# Antibody variants against a heavy-metal-associated domain

The target was a heavy-metal-associated domain-containing protein from Prolixibacteraceae.

Target sequence: MERVVLKTDLSCPHCIKKVEPILKSEKGVIDYSIDLNHPEKRITISSEEININNLIANIERVGYKAERV

Starting antibody Fv, numbered sequentially along each chain: VH: QVQLVQSGAEVKKPGASVKVSCKASGYTFTSYNINWVRQATGQGLEWMGWINPDSGRTGYAQKFQGRVTMTRNTSISTAYMELSSLRSEDTAVYYCARGAHPHSAGALGYWGQGTTVTVSS VL: QSVLTQPPSVSAAPGQKVTISCSGSSSNLEFFGVSWYQQLPGTAPKLLIYDDDDRPSGIPDRFSGSKSGTSATLGITGLQTGDEADYYCGTFFLSGTATWVFGGGTKLTVL

Every structure described here, and every gain, loss or lack of change, was computed rather than measured.

## 1. VL p.Asp51Leu

VL Asp51, in CDR-L2, formed a salt bridge with target Lys18. Replacing it with leucine was predicted to impair binding. The variant could not be placed reliably on the target, plausibly because leucine, though similar in size, offers the lysine no opposite charge.

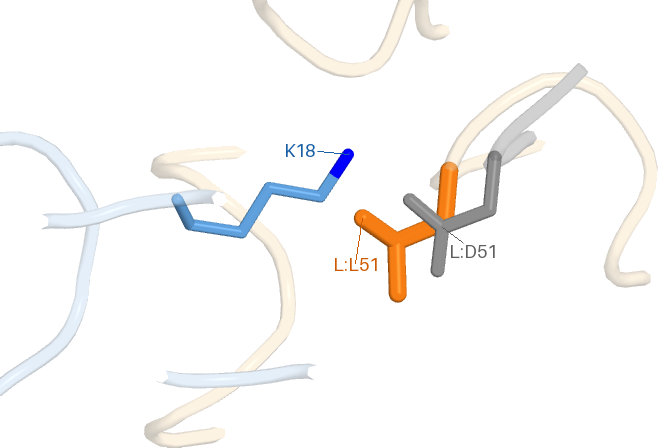
VL p.Asp51Leu beside target Lys18, with the old side chain gray, the new one orange and the target blue. These views use one predicted model apiece and draw its polar contacts as dashes; the discussion ignores those that don't recur across predictions.

## 2. VL p.Leu94Arg

VL Leu94, in CDR-L3, rested against target Pro21 and Ile22. With arginine there, predicted affinity fell. No dependable binding geometry emerged, and a charged side chain probably suited this nonpolar patch poorly.

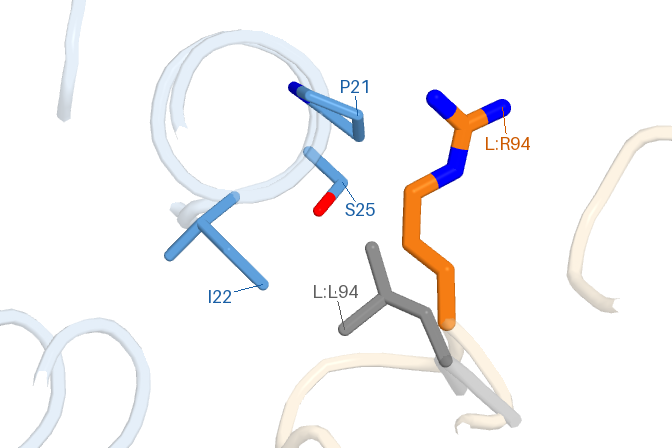
VL p.Leu94Arg with target Pro21, Ile22 and Ser25.

## 3. VH p.Arg57Phe + VL p.Phe32Met

VH Arg57, in CDR-H2, lay against target Ala57 and Glu60 and formed a salt bridge with the latter. VL Phe32, in CDR-L1, contacted target Pro21. Together the replacements were predicted to be damaging, and the arrangement of the complex became uncertain. Losing the charge pair, the ring against the proline, or both could have been responsible.

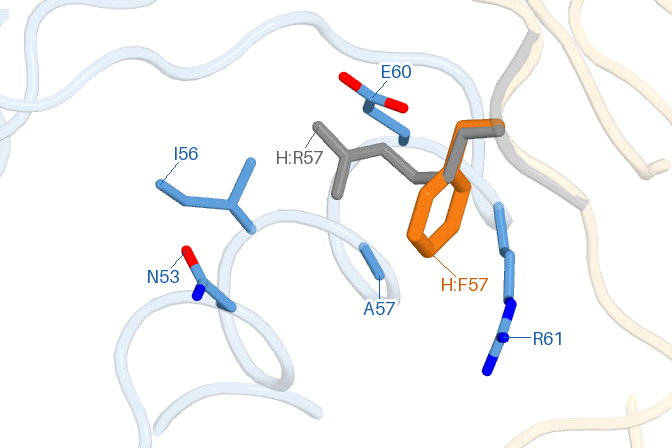
VH p.Arg57Phe, superimposed on the parent's pose, with target Asn53, Ile56, Ala57, Glu60 and Arg61.

## 4. VL p.Phe32Arg

Here VL Phe32, which leaned on target Pro21, was replaced alone. Predicted affinity was lower, and the model settled on no trustworthy pose. Aromatic rings stack well against proline, and a flexible, charged arginine was probably a poor substitute.

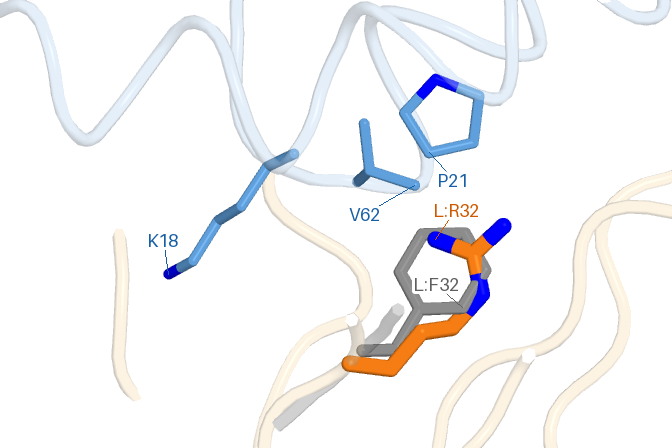
VL p.Phe32Arg, superimposed on the parent's pose, with target Lys18, Pro21 and Val62.

## 5. VH p.Gly59Met

VH Gly59, in CDR-H2, only grazed target Arg61. Methionine was predicted to be harmful, so the starting design remained the parent sequence. No reliable complex was obtained, but a long side chain where there had been none may have crowded the space around that arginine.

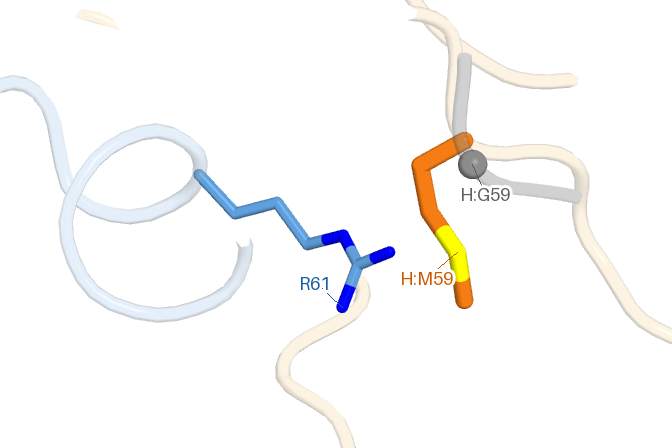
VH p.Gly59Met beside target Arg61.

## 6. VH p.Ala100Pro

VH Ala100, in CDR-H3, made no consistent contact with the target. Proline was predicted to improve binding, and this variant became the parent sequence.

The proline also lacked a steady contact, but interactions appeared in CDR-H2. VH Asp54 formed a salt bridge with target Lys65, VH Ser55 hydrogen-bonded to target Glu60, and the VH Thr58 backbone bonded to target Arg61. Proline restricts backbone motion, so it may have acted indirectly, shaping CDR-H3 in a way that seated VH better.

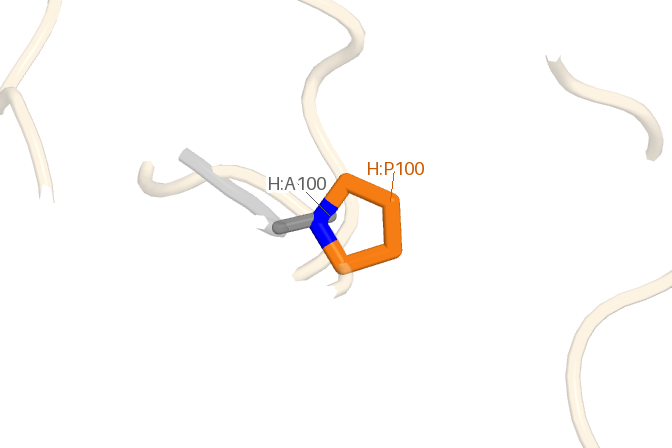
VH p.Ala100Pro, with no target residue near enough to be drawn.

## 7. VH p.Asn33Glu

In the new parent sequence, VH Asn33 of CDR-H1 hydrogen-bonded to the backbone of target Glu60. Predicted affinity fell on replacement with glutamate.

The new residue merely brushed target Arg61, and the hydrogen bonds from VH Ser55 and Thr58 disappeared as well. A carboxylate cannot donate a hydrogen bond as an amide does, and it may also have been repelled by target Glu60.

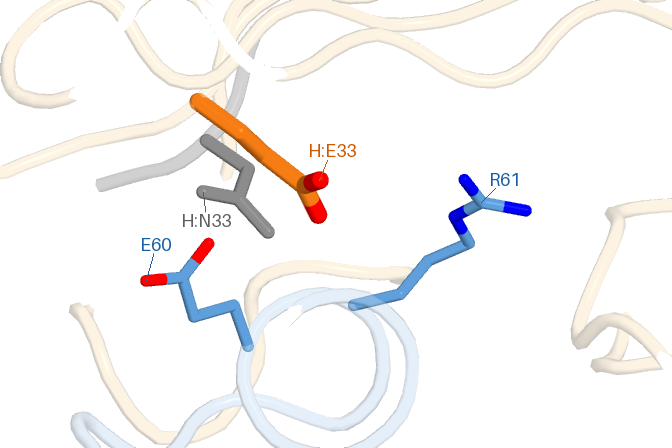
VH p.Asn33Glu with target Glu60 and Arg61.

## 8. VL p.Gly33Asp + VL p.Ala98Val

VL Gly33, in CDR-L1, had no stable target contact. VL Ala98, in CDR-L3, sat against target Asn58 and Arg61, with a backbone hydrogen bond to the asparagine. The pair of replacements was predicted to be advantageous, and both entered the parent sequence.

VL Val98 kept the alanine's contacts and also reached target Ile22 and Val62, while VL Asp33 lightly touched target His14 and Lys18. VH Pro100 now met target Val62, and VH Pro102 met target Tyr64. In exchange, VH His103 lost its contacts with target Asp9 and Tyr64, and VL Phe92 left target Arg61. Valine may have filled a hydrophobic space, and aspartate may have complemented the nearby lysine, but neither was tested alone.

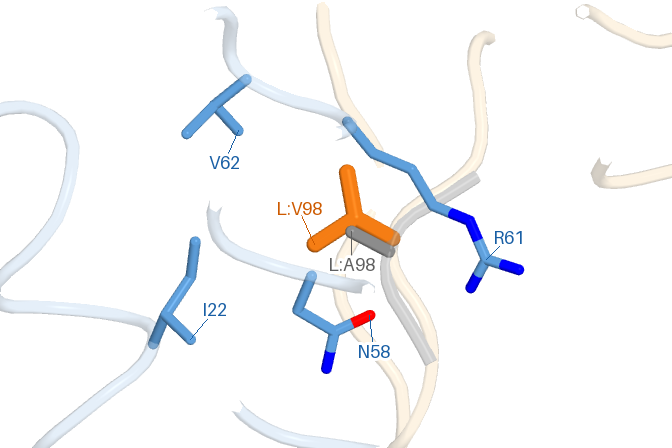
VL p.Ala98Val among target Ile22, Asn58, Arg61 and Val62.

## 9. VL p.Thr97Tyr

VL Thr97, in CDR-L3, skimmed target Asn54, Asn58 and Arg61. Tyrosine was predicted to be harmless but offered no advantage and was not kept. It touched the same residues just as lightly, while VH Ala105 lost contact with target Lys18. The side chain at this position probably contributed little to the interface.

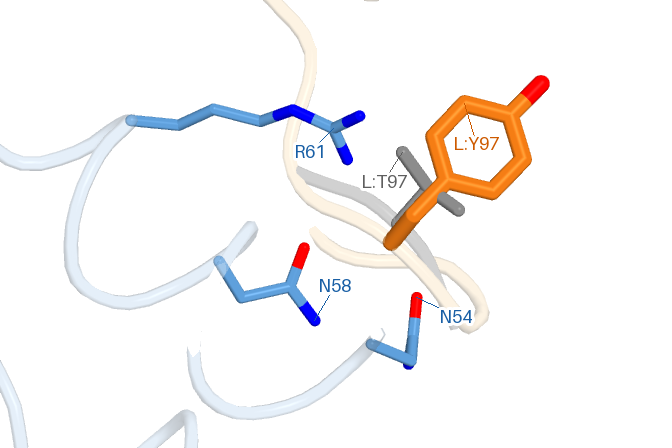
VL p.Thr97Tyr with target Asn54, Asn58 and Arg61.

## 10. VH p.Asn52Trp + VH p.Ser55Lys

VH Asn52 and Ser55, in CDR-H2, each hydrogen-bonded to target Glu60. With both replaced, predicted affinity was essentially unchanged, and the parent sequence was retained.

The tryptophan made only glancing contact with the glutamate, and the lysine found no regular partner. The VH Asn33 hydrogen bond, the VH Asp54 salt bridge and the contact of VH Arg57 with target Ala57 were also lost. Gains elsewhere may have compensated: VH His103 made a backbone hydrogen bond to target Lys18 and met target Tyr64, and VL Phe92 returned to target Arg61.

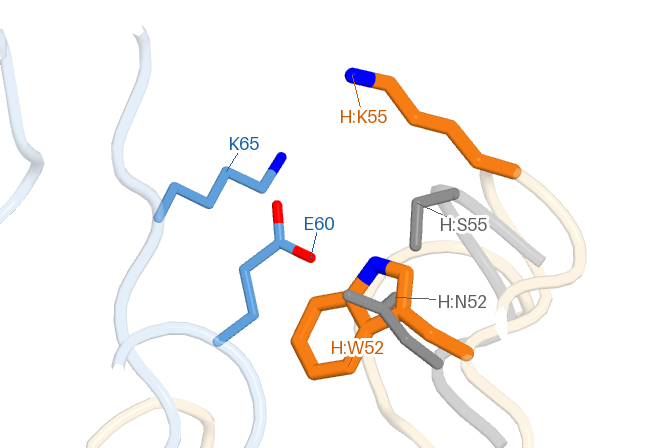
VH p.Asn52Trp + VH p.Ser55Lys with target Glu60 and Lys65.

## 11. VL p.Leu94Tyr

In the current parent sequence, VL Leu94 contacted target Pro21. Tyrosine was predicted to be tolerated, without a clear gain, and was not carried forward.

It lay instead against target Ser25 and hydrogen-bonded to target Glu26, while VL Phe92 regained target Arg61. Unlike arginine, tyrosine is uncharged and largely hydrophobic, and its new contacts apparently balanced what was lost.

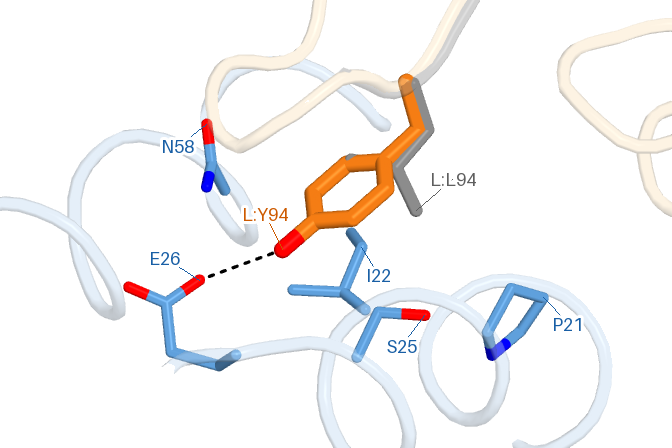
VL p.Leu94Tyr with target Pro21, Ile22, Ser25, Glu26 and Asn58.

## 12. VH p.Gly59Tyr

VH Gly59 still made only marginal contact with target Arg61. Tyrosine was predicted to impair binding.

Its ring pressed against that arginine, as did VL Phe92, and VH Ala105 reached target Val62. However, VH Ser55 and Thr58 lost their hydrogen bonds, and VH Arg57 parted from target Ala57. Taken with the methionine variant, this suggested that bulk here displaced CDR-H2 at a cost the added packing could not repay.

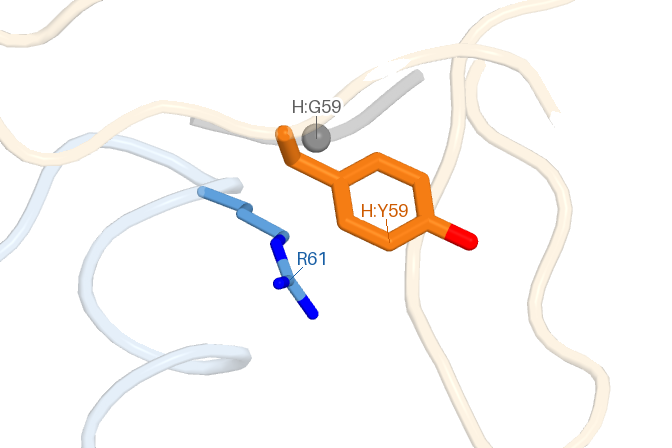
VH p.Gly59Tyr beside target Arg61.

## 13. VL p.Asp33Phe + VL p.Thr97Asn

VL Asp33 lay just within reach of target His14 and Lys18, as VL Thr97 did of target Asn54, Asn58 and Arg61. Predicted affinity was lower for the double variant.

VL Phe33 settled against target His14, Lys17 and Lys18, while VL Asn97 kept the threonine's faint contacts. VL Asp51 gained a hydrogen bond to target His14, but the VL Gly96 backbone lost its bond to target Asn54. That loss, or the removal of negative charge near the lysines, might explain the result, though the effects of the replacements could not be separated.

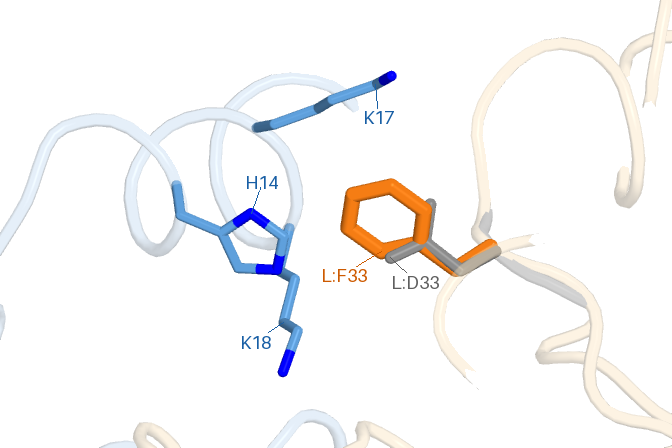
VL p.Asp33Phe with target His14, Lys17 and Lys18.

## 14. VH p.Arg57Trp

VH Arg57 lay along target Ala57 and Glu60, pairing its charge with the glutamate. Tryptophan was predicted to be damaging.

The indole contacted target Ile56 and Ala57, but target Glu60 lost both the salt bridge and its hydrogen bond with VH Ser55. Hydrophobic contact seemed unable to replace the charge pair, a reading consistent with the earlier variant that carried phenylalanine here.

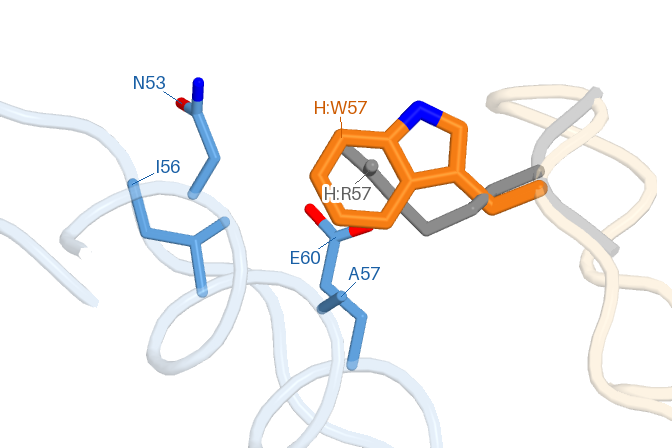
VH p.Arg57Trp with target Asn53, Ile56, Ala57 and Glu60.

## 15. VL p.Phe31Leu

VL Phe31, in CDR-L1, rested on target Pro21. With leucine, predicted affinity rose, and the replacement was kept. Leucine touched the same proline, so the contacts did not explain the gain. The smaller nonpolar side chain may simply have fitted more easily.

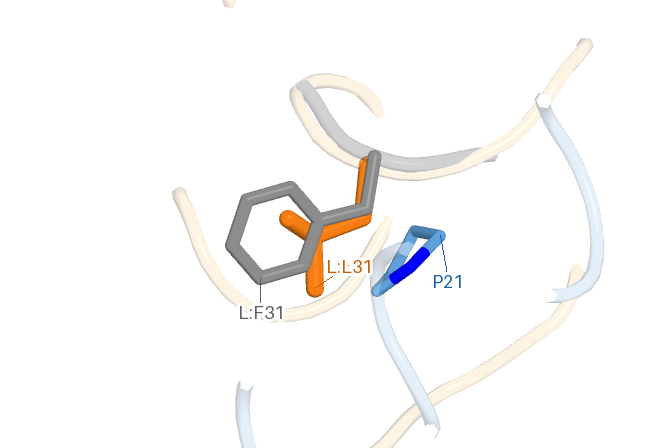
VL p.Phe31Leu beside target Pro21.

## The final design and what the target favors

The best design carried VH p.Ala100Pro + VL p.Phe31Leu + VL p.Gly33Asp + VL p.Ala98Val. Its predicted affinity was far higher than that of the starting antibody, and its interface was modelled with confidence.

Final sequence: VH: QVQLVQSGAEVKKPGASVKVSCKASGYTFTSYNINWVRQATGQGLEWMGWINPDSGRTGYAQKFQGRVTMTRNTSISTAYMELSSLRSEDTAVYYCARGPHPHSAGALGYWGQGTTVTVSS VL: QSVLTQPPSVSAAPGQKVTISCSGSSSNLELFDVSWYQQLPGTAPKLLIYDDDDRPSGIPDRFSGSKSGTSATLGITGLQTGDEADYYCGTFFLSGTVTWVFGGGTKLTVL

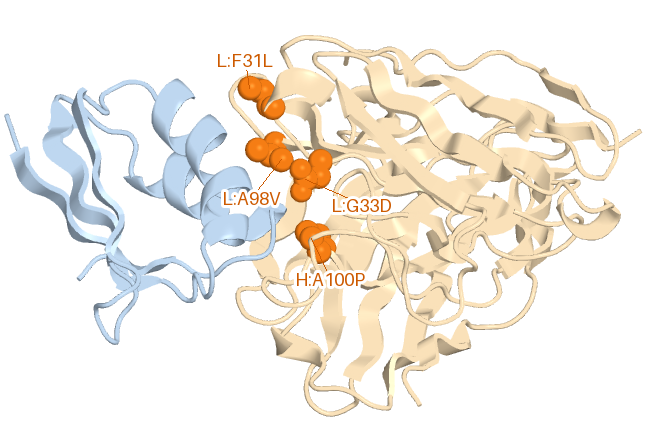
The whole final complex, with the target pale blue, the antibody pale orange and the side chains that differ from the start as orange spheres.

On VH, the predictions favored a polar network around target Glu60 and Arg61, especially a positive charge at VH Arg57 and a hydrogen-bond donor at VH Asn33. Target Arg61 was held by aromatic VH Trp50 and the VH Thr58 backbone, with VH Gly59 apparently leaving room. VH Asn52, Ser55 and Asp54 added polar contacts that seemed more exchangeable. In CDR-H3, proline was preferred to alanine at VH position 100, where it finally lay against target Val62 and Gly63.

On VL, the predictions favored hydrophobic side chains around target Pro21, Ile22 and Val62, supplied by VL Leu31, Phe32, Phe92, Leu94 and Val98. They also favored acidic VL Asp51 opposite target Lys18, and CDR-L3 backbone hydrogen bonds to target Asn54 and Asn58. VL Asp33 and Val98 were supported only as a pair.

The predictions argued against arginine beside target Pro21, glutamate at VH position 33, bulk at VH position 59, and trading the salt bridges to target Lys18 or Glu60 for hydrophobic side chains.